Mutations in a minibinder against an ADF-H domain-containing protein

The binder covers a surface made up of one helix, with its flanking loops and a strand, and the N-terminal segment of the target, an ADF-H domain-containing protein from Macrostomum lignano. The structures and binding effects described here are all computed, and none has been measured.

Target sequence: PICLQASGVKVQQEVLDTFQEIKTNHCYRYLLFGFVNNDKEIGVLKKAPADATYNEFIEDLKDSVNRKVGCYAVYDLVFEFEESKQKRSRLVFVSWGPDGIPIRQKMLIASSKVELKNKLQGIFKELQASGIDEASEECMLELCRQGDRGAN

Starting binder, 71 residues: QSTYEIIRRFMKEVLKQGGLPELLKEVDKLSDEEVLEIYRELRPIFRAFLEIYRAQGIKISPEIIRFFLEN

A model of the two together, with the target as the first chain:
């Protein structure tokens, strides 16, 4: 049997630590993760405070387009289920590979996603987006309300 | 099939599995030089991707696996 001793992108410890913080303490509205150190590592780009708005998140995604790079996010979404009116908080993983960035960047986002996600236990849903319209708050809410059967 | 075509096939698989299947035609637009440049830059990440997906039981073309073992 052949063992591919692969060392992919290095996920910095701060990524794992801040993910654990948002997961257990709900102390951030969202986290942005992205490539650093010549794209060899994934690090924390932003820790948005718990009172950050969705529009601030959208502006960060637009900034990523202007900088010609993709990124990932973990968004702590508070929403009501339509049937029960109960408010719930769910972590949504966002993979942002926007139109207009180089194919190398899109390839980097696509190829590193699984390694990152494997280290982030507790994600409720994944949103893959290439345009702002796909990352809208309405899309995020629809994703989280569809197929929610209480527990995953 | 050529080395460049094997790399293109792998890149397409990466895009499909990574949630960007609409971009497969963009891989075909890359020159052979661009394909090789991206491969060389991202090779460690591509190898990790391959390893993870093989461990999950995702079928990967034997030609692609052999290519990564030899290059």
């Amino acid at each position: 049997p052949i063992c591919l001793q692969a060392s992919g992108v290095k996920v910095q410890q701060e990524v794992l630590d801040t993910f654990q913080e948002i997961k257990t303490n709900h102390c951030y509205r969202y986290l942005l993760f992205g490539f650093v150190n010549n794209d060899k590592e994934i690090g924390v780009l932003k820790k948005a405070p718990a009172d950050a708005t969705y529009n601030e998140f959208i502006e960060d995604l637009k900034d990523s387009v202007n900088r010609k790079v993709g990124c990932y996010a973990v968004y702590d979404l508070v929403f009501e289920f339509e049937e029960s009116k109960q408010k719930r908080s769910r972590l949504v993983f966002v993979s942002w590979g926007p139109d207009g960035i180089p194919i190398r960047q899109k390839m980097l986002i696509a190829s590193s996603k699984v390694e990152l996600k494997n280290k982030l236990q507790g994600i409720f849903k994944e949103l893959q987006a290439s345009g702002i319209d796909e990352a809208s708050e309405e899309c995020m809410l629809e994703l989280c309300r569809q197929g929610d059967r209480g527990a995953n | 099939q050529s080395t460049y075509e094997i790399i293109r096939r792998f890149m397409k698989e990466v895009l499909k599995q990574g949630g960007l299947p609409e971009l497969l035609k963009e891989v075909d637009k890359l020159s052979d030089e661009e394909v090789l440049e991206i491969y060389r830059e991202l090779r460690p990440i591509f190898r990790a991707f391959l390893e993870i997906y093989r461990a999950q039981g995702i079928k990967i073309s034997p030609e692609i696996i052999r290519f990564f073992l030899e290059n």

Each round mutates the reference, meaning the best design so far, and is compared with it.

Round 1. Arginine is put in place of Glu51, which lies in the binder's third helix and grazes the target's Leu4, Gln5 and Ala6. This variant is predicted to bind about as well as the reference, which stays. Arg51 makes the same faint contact, while binder Arg47 gains a hydrogen bond to the backbone of target Cys3. Charge seems to matter little at so peripheral a position.

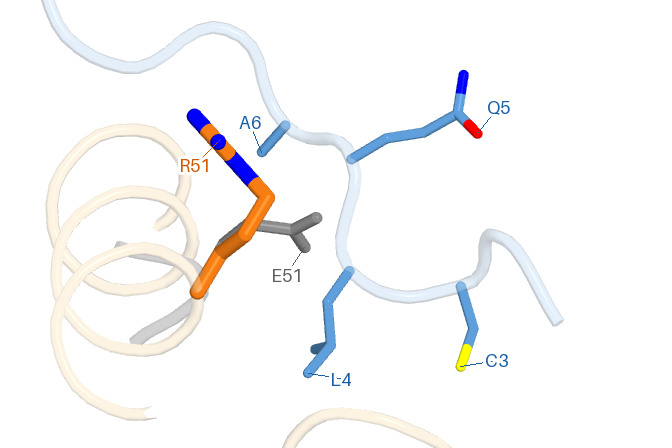
Arginine in place of Glu51 near target Cys3, Leu4, Gln5 and Ala6, with the old side chain gray, the new one orange and target residues blue. Here and below, any dashes link polar atoms that lie close in one sampled model; only those that persist from model to model count as bonds in the text.

Round 2. The binder takes alanine in place of Val14 and of Pro44, and histidine in place of Phe46. Val14, in the first helix, packs against target Met107, Ala110 and Ser111; in the third helix, Pro44 brushes Ser7 and Gly8, and Phe46 rests on Met107 and Ser111. The modelled interface binds far worse, and the mutations are dropped. No reliable pose emerges. Lost hydrophobic cover over Met107 is a plausible cause, though no single mutation can be blamed.

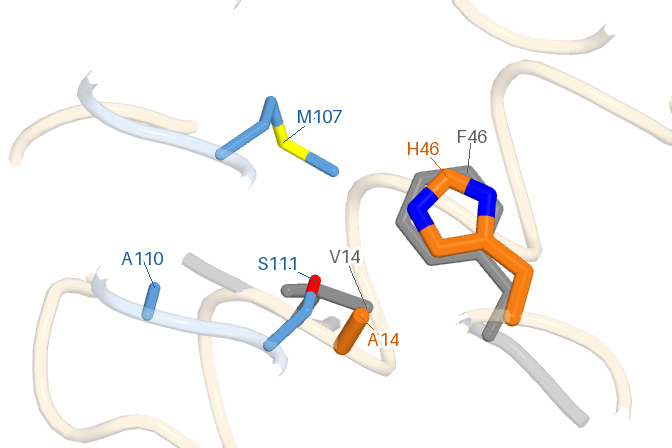
Alanine in place of Val14 and histidine in place of Phe46, with target Met107, Ala110 and Ser111.

Round 3. Valine goes in place of Gly18, which ends the binder's first helix and hydrogen-bonds through its backbone to target Lys113. The result is a large loss in predicted affinity, so glycine stays. Val18 packs on Ala110 and Ser111, but the binder shifts, taking its Val14 off those residues and its Leu20 off target Gln128. A branched, nonpolar side chain probably fits poorly at this helix end.

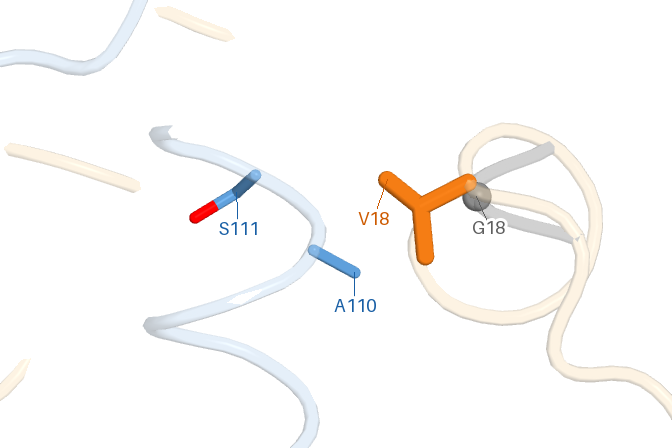
Valine in place of Gly18 beside target Ala110 and Ser111, with the old binder laid onto the new pose.

Round 4. Methionine is put in place of Leu20, a binder loop residue lying against target Gln128. Predicted binding goes up, and this variant becomes the reference. Met20 keeps Gln128 and also reaches Lys106, Ile109 and Ala110, although binder Glu22 loses its hydrogen bond to Ser130. The longer, flexible side chain appears to fill the space between the target's helix and strand.

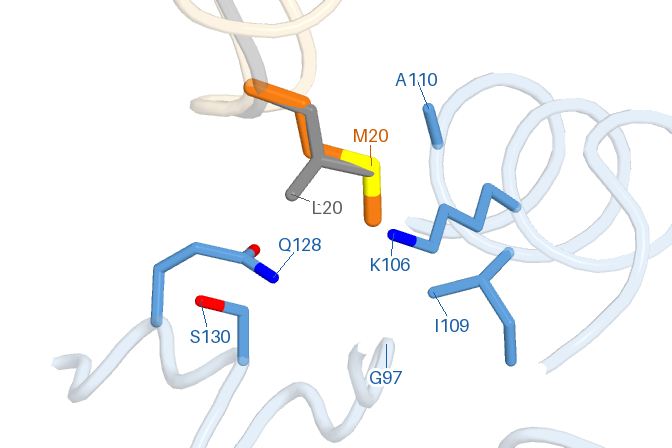
Methionine in place of Leu20 among target Lys106, Ile109, Ala110 and Gln128.

Round 5. Isoleucine is put in place of Phe46, the binder ring that covers target Met107 and Ser111. This pushes computed binding sharply downward, and phenylalanine stays. Ile46 has no stable contact with the target, and neighbouring Ile45 lets go of Ser111 and Ser112. Hydrophobicity alone seems insufficient; the position probably needs the reach and flat face of a large ring.

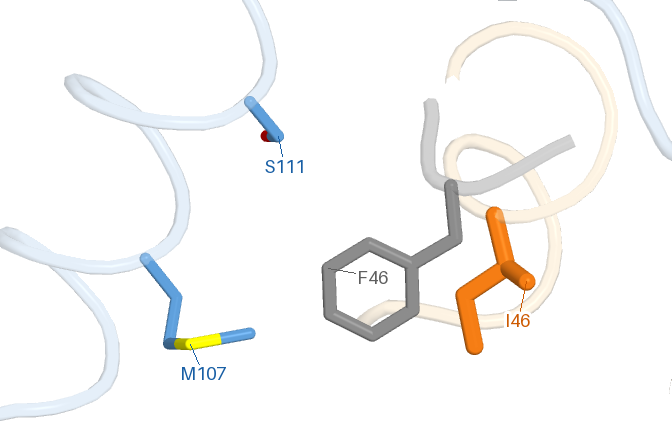
Isoleucine in place of Phe46, with target Met107 and Ser111.

Round 6. Histidine goes in place of Leu23, which packs on target Lys106 from the binder's second helix. The target is predicted to be engaged about as well as by the reference, so leucine stays. His23 packs on Asp99 and Lys106 and hydrogen-bonds to Lys106 and the Gly97 backbone, while binder Leu42 loses Met107. The polar gains may simply offset lost packing.

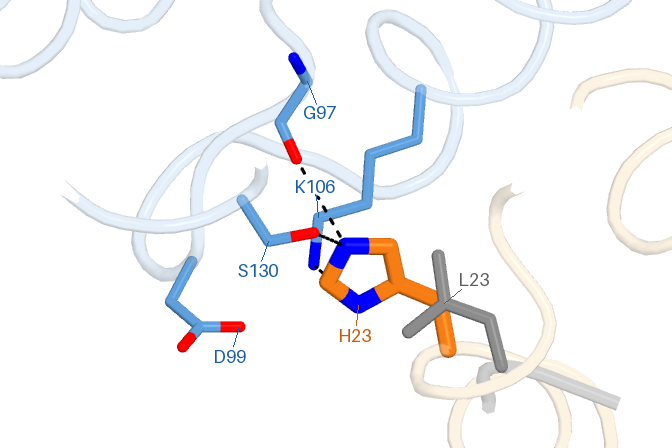
Histidine in place of Leu23 near target Gly97, Asp99 and Lys106.

Round 7. The binder receives alanine in place of Glu22, asparagine in place of Phe46 and glutamine in place of Glu51. The glutamates only skim target Ser130 and Ile2, respectively, whereas Phe46 packs on Met107 and Ser111. The variant is expected to bind far worse and is set aside. Ala22 and Asn46 make no lasting contact, and Gln51 grazes Leu4, Gln5 and Ala6. Given round 5, the missing ring is the likeliest cause, though it is not isolated here.

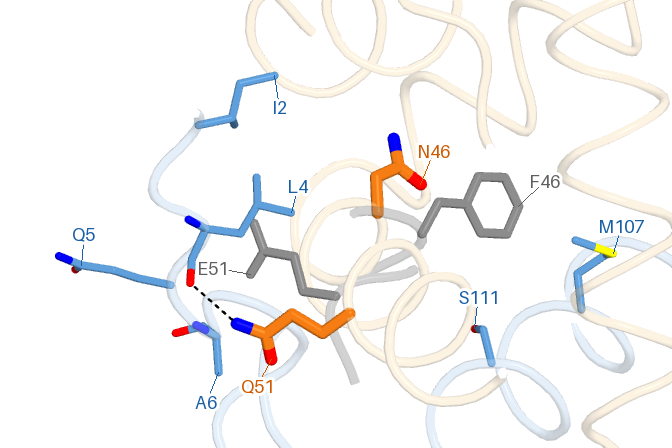
Glutamine in place of Glu51 and asparagine in place of Phe46, with target Ile2, Leu4, Gln5, Ala6, Met107 and Ser111.

Round 8. Asparagine goes in place of Gly18, histidine in place of Glu22 and proline in place of Ile45. Beforehand, the Gly18 backbone bonds to target Lys113, Glu22 skims Ser130, and Ile45 packs on Val9, Ser111 and Ser112. The interface is predicted to bind better, and all three mutations enter the reference. Asn18 hydrogen-bonds to Lys113 and the Ala110 backbone, His22 lies loosely by Asp99 and Ser130, and Pro45 keeps Val9 and Ser111. Binder Glu26 gains a salt bridge to Lys106 and Pro44 settles on Gly8, while Met20 releases Lys106 and Ile109. Asparagine may suit position 18 because, unlike valine, it offers polar partners and tolerates glycine-like backbone angles, but the credit cannot be divided.

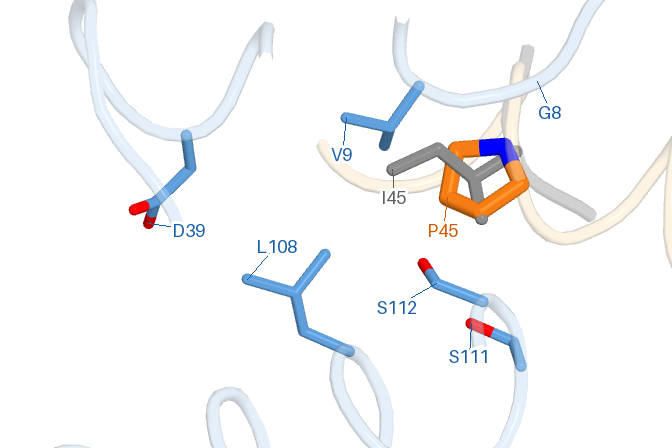
Proline in place of Ile45 among target Gly8, Val9, Leu108, Ser111 and Ser112.

Round 9. Aspartate is put in place of Glu26, the binder's salt-bridge partner for target Lys106. Computed affinity is essentially unchanged, and glutamate stays. The shorter Asp26 only just reaches the lysine, which suggests that this bridge contributes little.

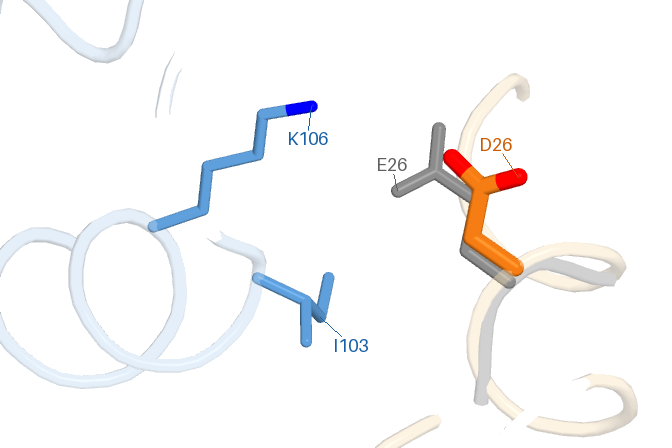
Aspartate in place of Glu26, with target Ile103 and Lys106.

Round 10. Leucine goes in place of Arg54, a residue of the binder's third helix with no persistent target contact. Predicted binding stays put, as does the reference. Leu54 is equally detached, so the charge here appears dispensable.

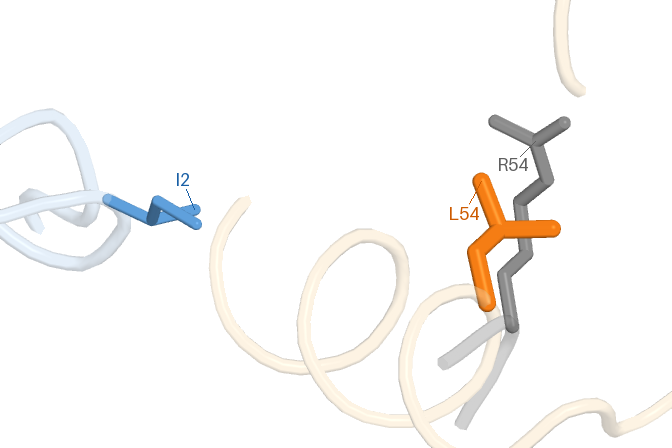
Leucine in place of Arg54, with target Ile2.

Round 11. Glutamine is put in place of Phe68, in the binder's fourth helix, which holds no regular contact with the target. This moves modelled binding downward, and phenylalanine stays. Gln68 makes no stable contact either, yet the pose shifts: binder Asn18 loses its bond to Lys113, and Pro44 and Pro45 leave Gly8 and Val9. Direct contacts do not explain this; the ring may support the binder's own fold.

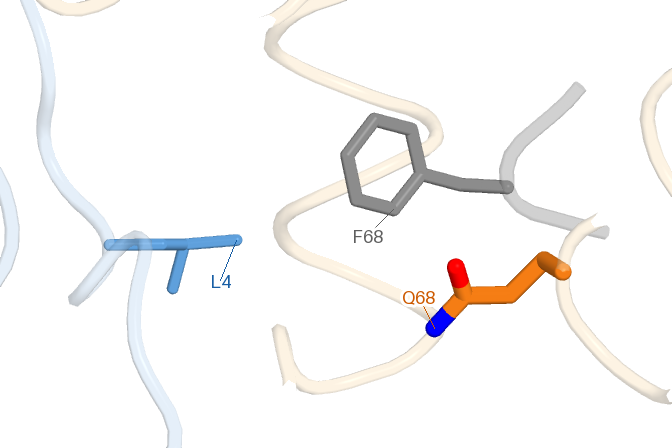
Glutamine in place of Phe68, with target Leu4.

Round 12. Lysine goes in place of the binder's Arg54, which still stands clear of the target. The computed engagement matches that of the reference, and arginine stays. Lys54 also finds no steady partner, consistent with a tolerant position outside the interface.

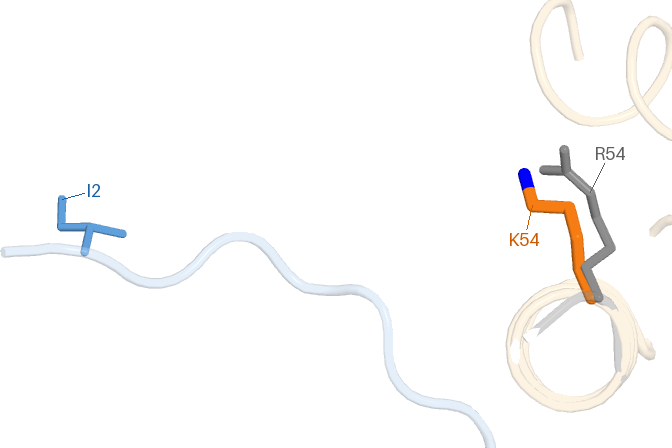
Lysine in place of Arg54, with target Ile2.

Round 13. The binder's third helix takes valine in place of Phe49, isoleucine in place of Leu50 and valine in place of Tyr53. Phe49 packs on target Ser111 and Tyr53 on Val114, while Leu50 has no stable contact. This variant is predicted to bind worse and is not kept. None of the new residues holds the target, and the binder shifts, losing its packing on Gly8 and Val9. Shorter, beta-branched side chains may both lack reach and weaken the helix, although their separate effects are unknown.

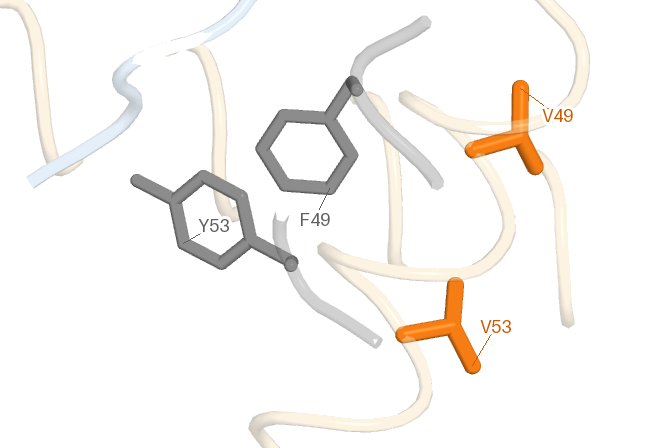
Valine in place of Phe49 and of Tyr53, with the old binder laid onto the new pose and no target residue near enough to draw.

Round 14. Valine goes in place of Leu23, tyrosine in place of Phe46 and methionine in place of Leu69. These binder residues pack, respectively, on target Lys106, on Met107 and Ser111, and on Ile2. The modelled interface binds better, and the three mutations join the reference. Val23 and Tyr46 keep their predecessors' partners, Met69 leaves Ile2, and Met20 trades Ala110 for Lys106. Tyrosine preserves the large ring at position 46, but the contacts do not reveal the source of the gain.

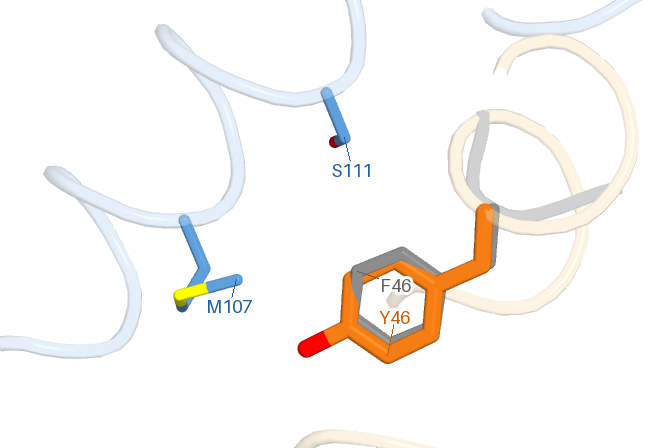
Tyrosine in place of Phe46, with target Met107 and Ser111.

Round 15. Asparagine is put in place of Gln56, which lightly touches target Val114 and Asn118 from the binder's third helix. Predicted affinity suffers a large loss, so glutamine stays. Asn56 loses that touch and the pose shifts, with binder Leu42 leaving Arg104 and Pro44 leaving Gly8. So slight a contact hardly explains the effect; asparagine's weaker preference for helices may contribute.

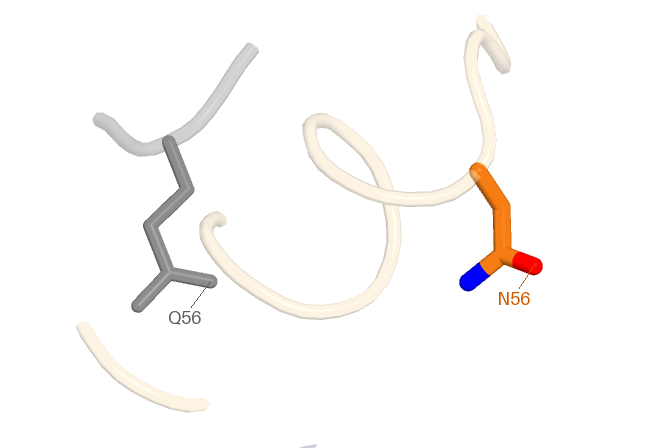
Asparagine in place of Gln56, with the old binder laid onto the new pose and no target residue near enough to draw.

Round 16. Phenylalanine goes in place of the binder's Tyr53, which packs on target Val114. Expected binding goes down, and tyrosine stays. Phe53 has no stable contact, and in the shifted pose binder His22 loses a hydrogen bond to Asp99 and Leu42 leaves Arg104. The hydroxyl may help position the ring, although no hydrogen bond from it to the target is seen.

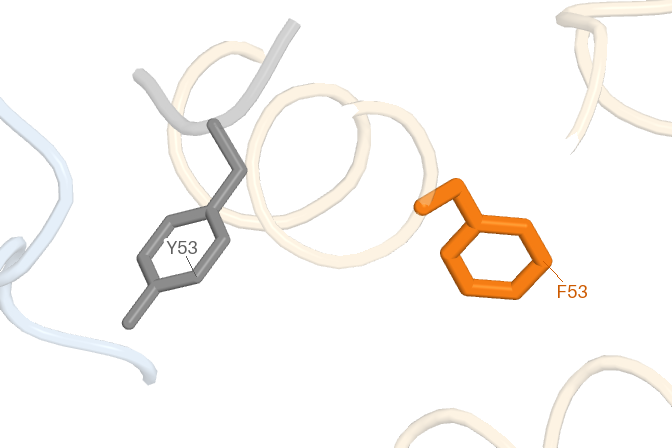
Phenylalanine in place of Tyr53, with the old binder laid onto the new pose and no target residue near enough to draw.

The best design is that of round 14, carrying Asn18, Met20, His22, Val23, Pro45, Tyr46 and Met69. It is predicted to bind far better than the starting binder, through a confidently modelled interface.

Final binder: QSTYEIIRRFMKEVLKQNGMPHVLKEVDKLSDEEVLEIYRELRPPYRAFLEIYRAQGIKISPEIIRFFMEN

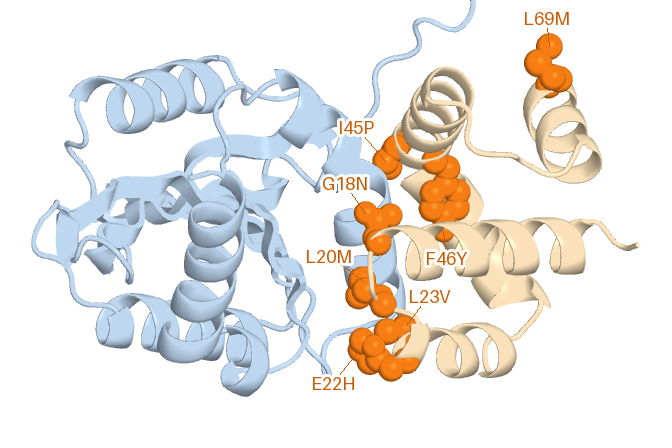
The final complex, with the target pale blue, the binder pale orange and side chains that differ from the start as orange spheres.

The predictions favor hydrophobic cover for the target's helix around Met107, Ala110 and Ser111, supplied by binder Met11, Val14, Leu15, Leu42 and Phe49 and by a large aromatic ring, phenylalanine or tyrosine, at position 46. They favor methionine at binder position 20, between target Lys106 and Gln128, and tyrosine at 53, against Val114. At the rim, the best design pairs its Asn18 with target Ala110 and Lys113, His22 with Asp99 and Ser130, and Glu41 with Arg104, and rests Pro44 and Pro45 on Gly8 and Val9, though none of these is shown to help on its own. Binder positions 23, 26, 51 and 54 appear tolerant. The predictions argue against valine at 18, smaller side chains at 46, removing the hydroxyl of Tyr53, shortening Gln56 and putting glutamine at 68, even though the last two positions have little or no contact with the target.